Engineer: The target is the TOBE domain-containing protein from Thermoflexus sp., with the sequence MDRGWRLRVIPLEIYRRPRNTFVATFIGSPPMNLLRCRFRSAEAVLVLEDGQIIAPGERREALRRAFRDGERLWLGVRPEHLALAEGPGPAHLAARVYAVEPLGVETLVTVQTDTDRISLRLSVDEPPVLREQVWVRIPVERALFFRESGELAL

The starting minibinder is SREEKEEELIREIIRTAKQIIKYAERVKESGDGKQIDWLLYAIRVYSSILKDLVEALEKVRRQ

Analyst: All structures and binding effects discussed here are computed predictions rather than measurements.

Engineer: The first step makes R15->W and Y23->E in the binder's first helix. What happens?

Analyst: The pair strongly underperforms in silico, so the starting design stays. Binder R15 hydrogen-bonds to the backbone of target E49 and rests against D50, while binder Y23 only grazes target P88 and W135. The variant has no reliable pose. Losing a positive charge beside an acidic loop may matter, but the two effects can't be separated.

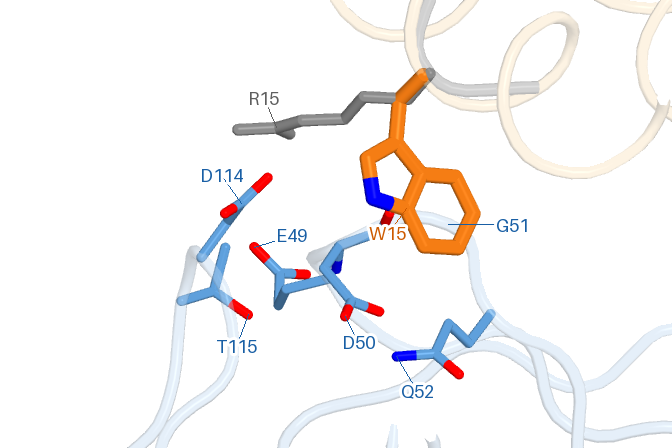
R15->W, overlaid on the earlier pose near target E49 and D50, with the old side chain gray, the new one orange and target residues blue. Dashes in these pictures mark polar contacts in a single prediction; some don't hold up in repeat predictions, and the text doesn't count them.

Engineer: What about E12->Q, in the same helix?

Analyst: It is predicted to be neutral and isn't kept. Binder E12 forms a salt bridge with target R38, whereas glutamine finds no lasting partner. That bridge appears dispensable.

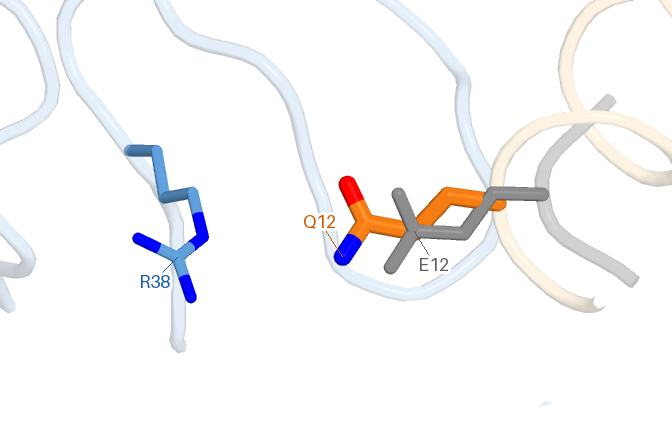
E12->Q beside target R38.

Engineer: And S48->N with I49->V, in the second helix?

Analyst: That is computed to be unfavorable. Binder S48 hydrogen-bonds to target R40 and E43, but asparagine holds only E43. Valine still lies against R40, as isoleucine does, while binder Y46 loses touch with target Q52. The small serine may fit better between those two charges.

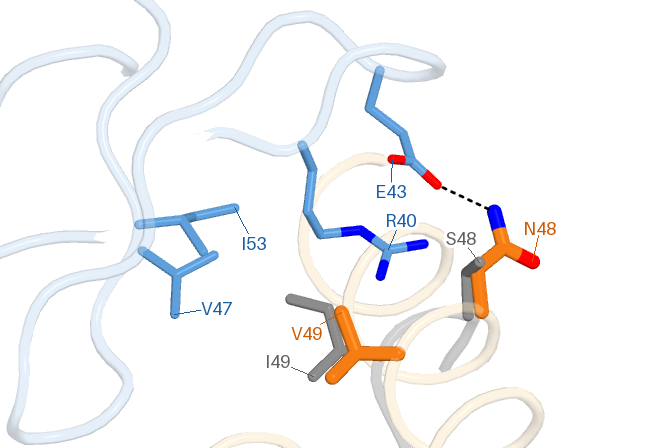
S48->N and I49->V near target R40, E43, V47 and I53.

Engineer: How does R15->G fare with A42->Y?

Analyst: It is far inferior by the score, with no dependable placement on the target. Glycine removes the arginine that reaches target E49 and D50, and tends to destabilize helices. Binder A42, in the second helix, only brushes target I53, but a tyrosine there might be too bulky.

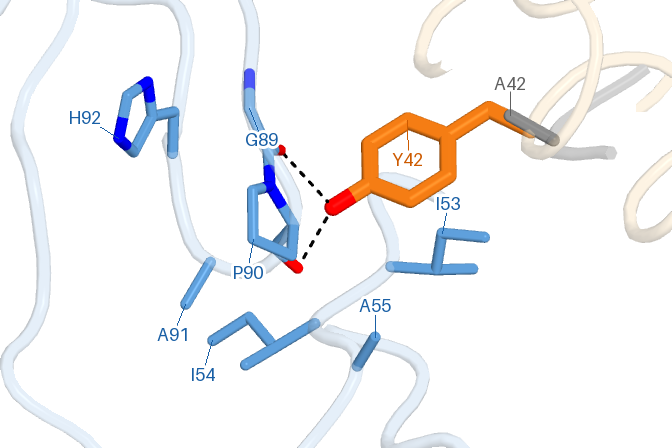
A42->Y near target I53, A55, G89 and P90.

Engineer: What does Q19->R do in the first helix?

Analyst: It outperforms the starting design in silico and becomes the best design so far. The glutamine hardly reaches target D50, G51 and Q52. Arginine hydrogen-bonds to the D50 backbone and lies against Q52, and binder R15 gains its own bond to that backbone. A long, positive hydrogen-bond donor seems well suited to this acidic loop.

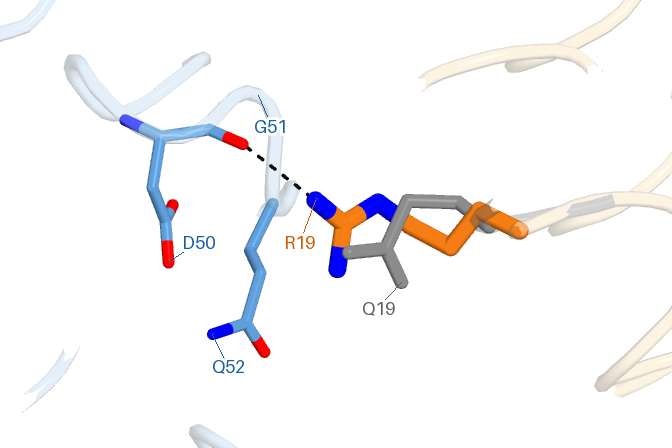
Q19->R beside target D50, G51 and Q52.

Engineer: Building on that, what about Q35->L and Y41->L in the second helix?

Analyst: Together they are predicted to be deleterious. At binder position 35, leucine touches target P88 just as glutamine does. At 41, the tyrosine's hydrogen bond to the target E43 backbone disappears, and leucine makes no stable contact in return. Binder W38 also slips off P88. The unengaged position 41 is one possible cause.

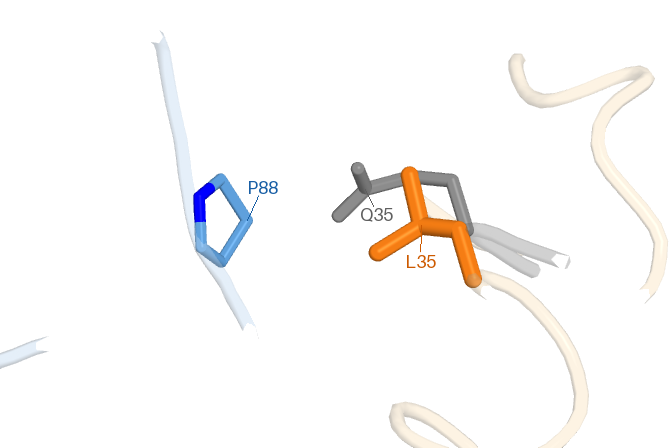
Q35->L beside target P88.

Engineer: And L39->N with D52->Q, also in that helix?

Analyst: These are computed to be highly unfavorable, and the pose becomes uncertain. Binder L39 offers a nonpolar surface to target P88, and binder D52 pairs with the charge of target R40. Neutral amides would reproduce neither interaction well, so either loss could be responsible.

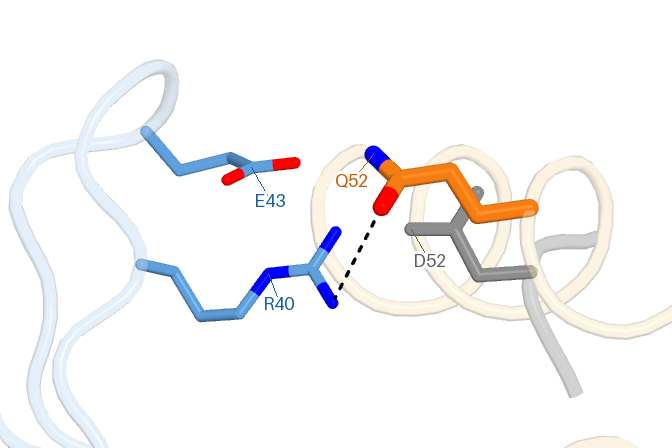
D52->Q near target R40 and E43.

Engineer: What comes of R15->L plus R19->E?

Analyst: The design underperforms badly in silico, with no trustworthy pose. Both binder arginines donate hydrogen bonds to the backbone of the target's E49 and D50 loop. Neither new side chain can do that, and glutamate probably adds repulsion.

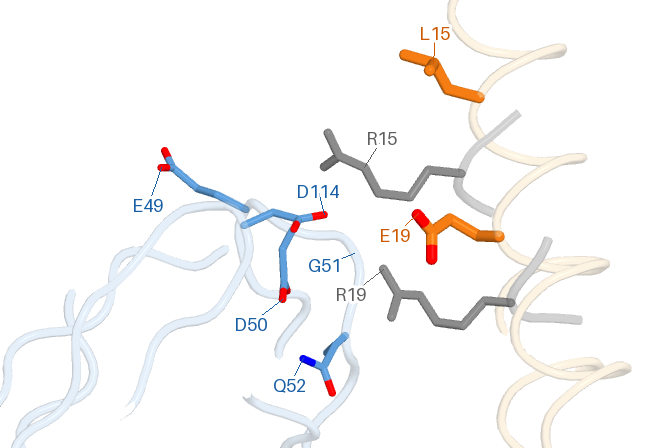
R15->L and R19->E near target E49, D50, G51 and Q52.

Engineer: Suppose the step is R15->K with S48->E.

Analyst: The result is inferior by the score. Lysine trades the arginine's bonds to target E49 and D50 for a salt bridge with target D114. Binder E48 gives up the serine's bonds to target R40 and E43 and puts a negative charge near E43. Both changes could carry a cost.

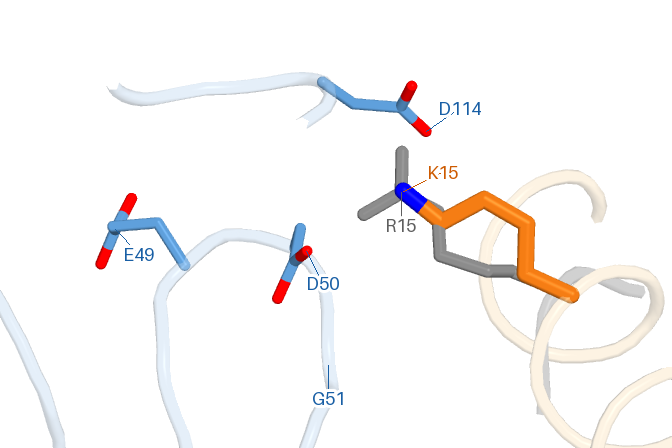
R15->K among target E49, D50 and D114.

Engineer: What about W38->R alone, in the second helix?

Analyst: It is predicted to be severely deleterious. Binder W38 spreads over target I53, A55, P88, G89 and P90 and hydrogen-bonds to the G89 backbone. With arginine, no convincing pose emerges. This mostly nonpolar patch seems to need the broad ring, which a flexible, charged chain can't replace.

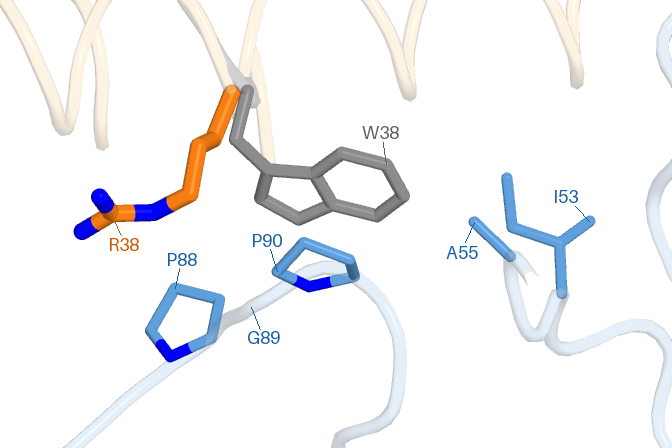
W38->R, overlaid on the earlier pose near target I53, A55, P88, G89 and P90.

Engineer: How about R26->M in the first helix and V45->Y in the second?

Analyst: The combination is computed to be very unfavorable. Binder position 26 moves from target P88 to W135. Binder V45 nestles against target E43 and I53, and tyrosine extends to target R40 and V45 as well. However, binder R15 loses its bond to target D50, R19 leaves target Q52, and S48 releases target R40. The larger ring may push the binder out of position.

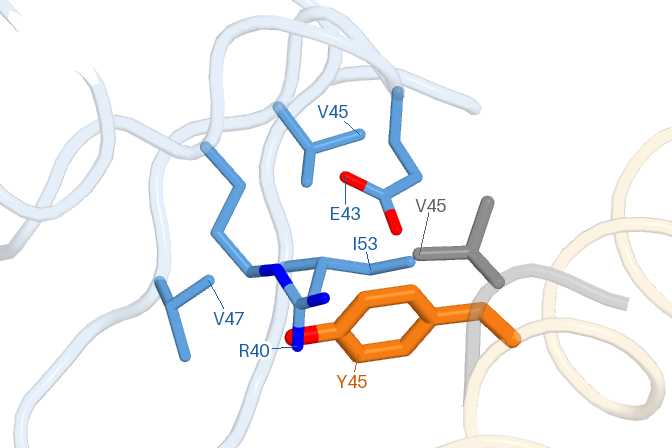
V45->Y among target R40, E43, V45, V47 and I53.

Engineer: And V45->A by itself?

Analyst: It underperforms the best design so far in silico. Alanine keeps the contact with target E43 but loses I53. Binder R19 gains a salt bridge with target D50, though binder R15 loses its bond to target E49. Alanine is probably too small to fill the space.

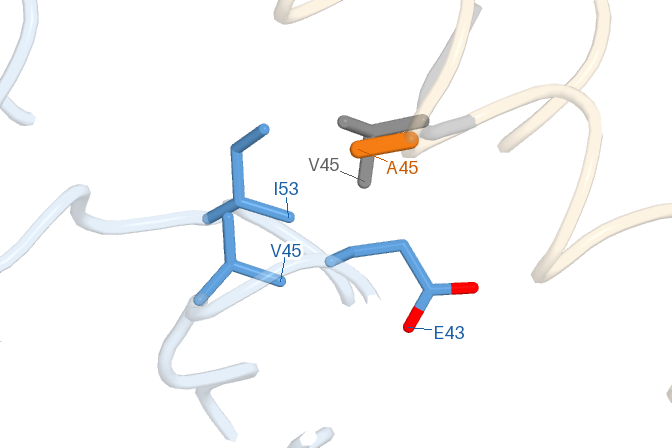
V45->A near target E43, V45 and I53.

Engineer: What do K34->E and Y41->F do in the second helix?

Analyst: The pair is superior by the score, and both substitutions carry forward. Binder position 34 has no persistent target contact either way. Phenylalanine gives up the hydroxyl's bond to the target E43 backbone and settles against target V45. Binder R19 adds a salt bridge with target D50 and a contact with G51, while W38 leaves target P88. The ring may matter more than the hydroxyl, though the charge reversal at 34 could also contribute.

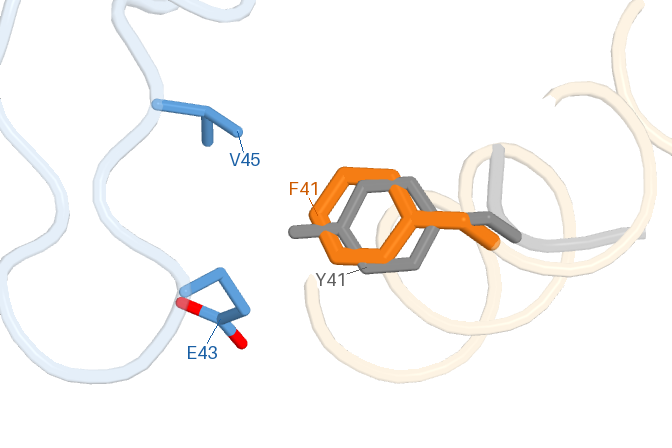
Y41->F beside target E43 and V45.

Engineer: From there, what about R15->D with L39->W?

Analyst: The prediction is that they are deleterious. Tryptophan sits against target P88, as leucine does. Aspartate abandons the arginine's contacts with target E49 and D50, and binder R19 loses its salt bridge to D50. An acid probably suits that loop poorly, although the tryptophan's share is unknown.

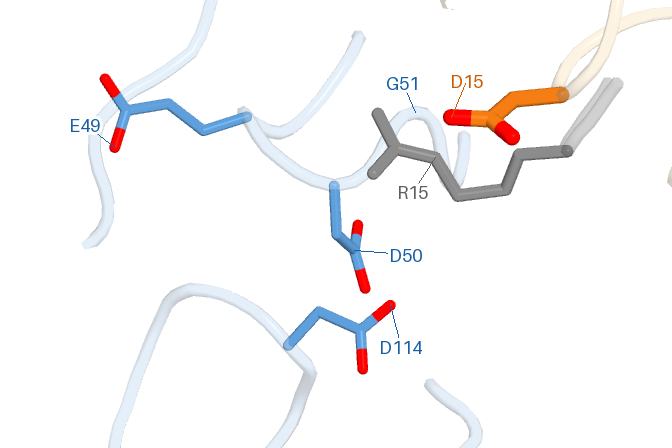
R15->D near target E49, D50 and D114.

Engineer: What does V45->E give?

Analyst: It falls far short in silico, and the binder has no credible pose. The valine lies against target E43 and I53, so glutamate would bring a negative charge next to both an acid and a hydrophobic side chain. That likely explains the loss.

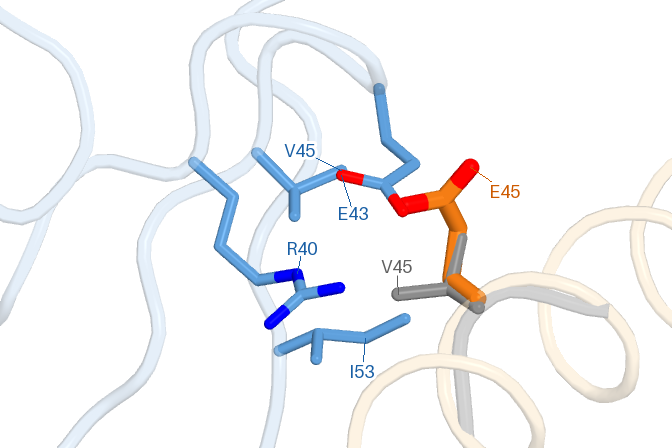
V45->E, overlaid on the earlier pose near target R40, E43, V45 and I53.

Engineer: And R19->K?

Analyst: Lysine is computed to be unfavorable. It keeps the contact with target G51 but loses Q52, along with the hydrogen bond and salt bridge to D50. Binder R15 and Y46 also lose backbone bonds, to target D50 and I53 respectively. Charge alone seems insufficient, and arginine's reach and multiple donors probably matter.

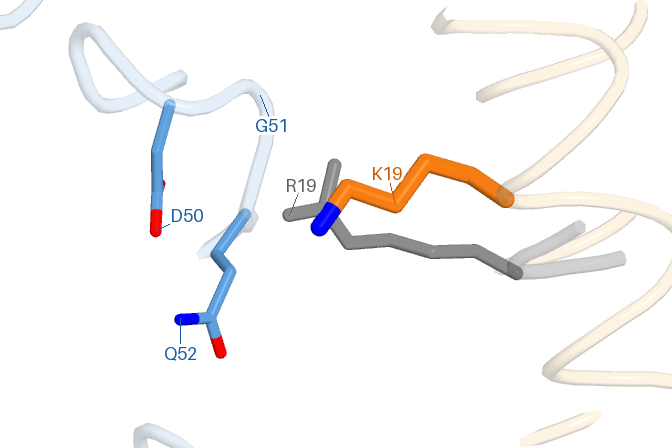
R19->K beside target D50, G51 and Q52.

Engineer: How do R26->Y and Q35->E compare?

Analyst: They are predicted to be beneficial, and both join the best design so far. Binder R26 touches target P88, while tyrosine covers both P88 and W135. Binder position 35 only skims P88 before and after. An aromatic ring against proline and tryptophan is a plausible source of the gain, but the substitutions aren't assessed separately.

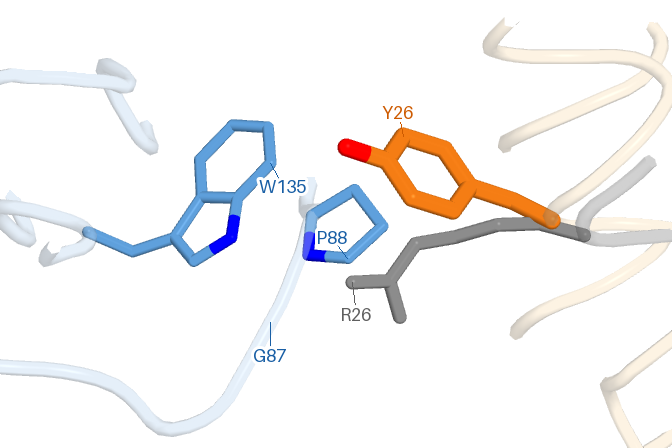
R26->Y near target P88 and W135.

Engineer: What about R19->M with D52->R?

Analyst: That variant is inferior by the score. Methionine still lies against target G51 and Q52 but can't bond to D50. Binder position 52 switches its salt bridge from target R40 to E43. Binder E8 and E12 gain salt bridges, yet Y26 leaves target P88 and F41 leaves target V45. The new charge pairs apparently don't make up for the losses.

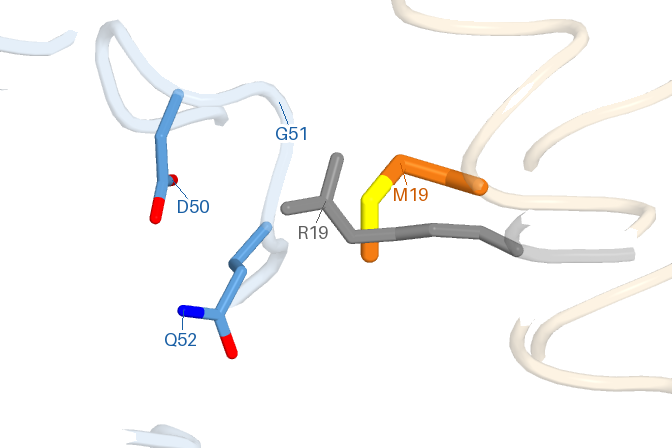
R19->M beside target D50, G51 and Q52.

Engineer: Which design is best overall?

Analyst: The one carrying Q19->R, R26->Y, K34->E, Q35->E and Y41->F. It far outperforms the start in silico, and its interface is predicted with confidence. Its sequence is SREEKEEELIREIIRTAKRIIKYAEYVKESGDGEEIDWLLFAIRVYSSILKDLVEALEKVRRQ

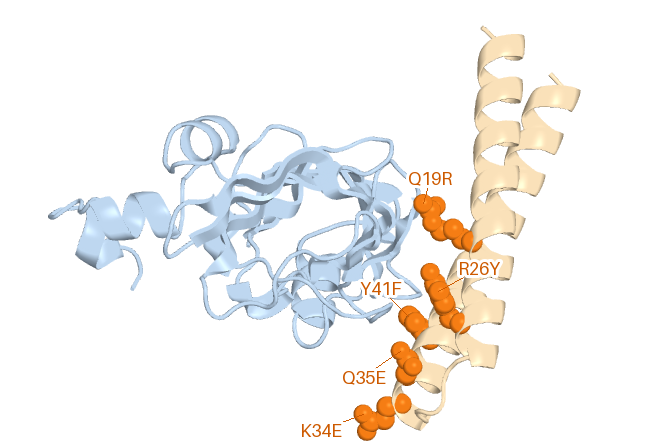
The final complex, with the target pale blue, the binder pale orange and side chains that differ from the start as orange spheres.

Engineer: What does this target want from a binder?

Analyst: The predictions favor arginines at binder positions 15 and 19, facing the target's acidic E49 and D50 loop. The case is firmer for 19, since 15 never changes alone. They also favor tryptophan at 38 over the nonpolar patch from target I53 to P90, and a compact hydrophobic valine at 45 against target E43 and I53.

With less direct support, they favor aromatic rings at binder 26, against target P88 and W135, and at 41, against target V45. Binder L39 covers target P88, and Y46 holds target I53. Around target R40, the best design keeps a small hydrogen-bonding S48, a nonpolar I49 and an acidic D52.

The predictions argue against arginine at binder 38, lysine at 19, and shrinking 45 or making it acidic. Paired substitutions also caution against bulk at 42 or 45, and against acids at 15, 19 or 48, where they would face the target's own negative charges.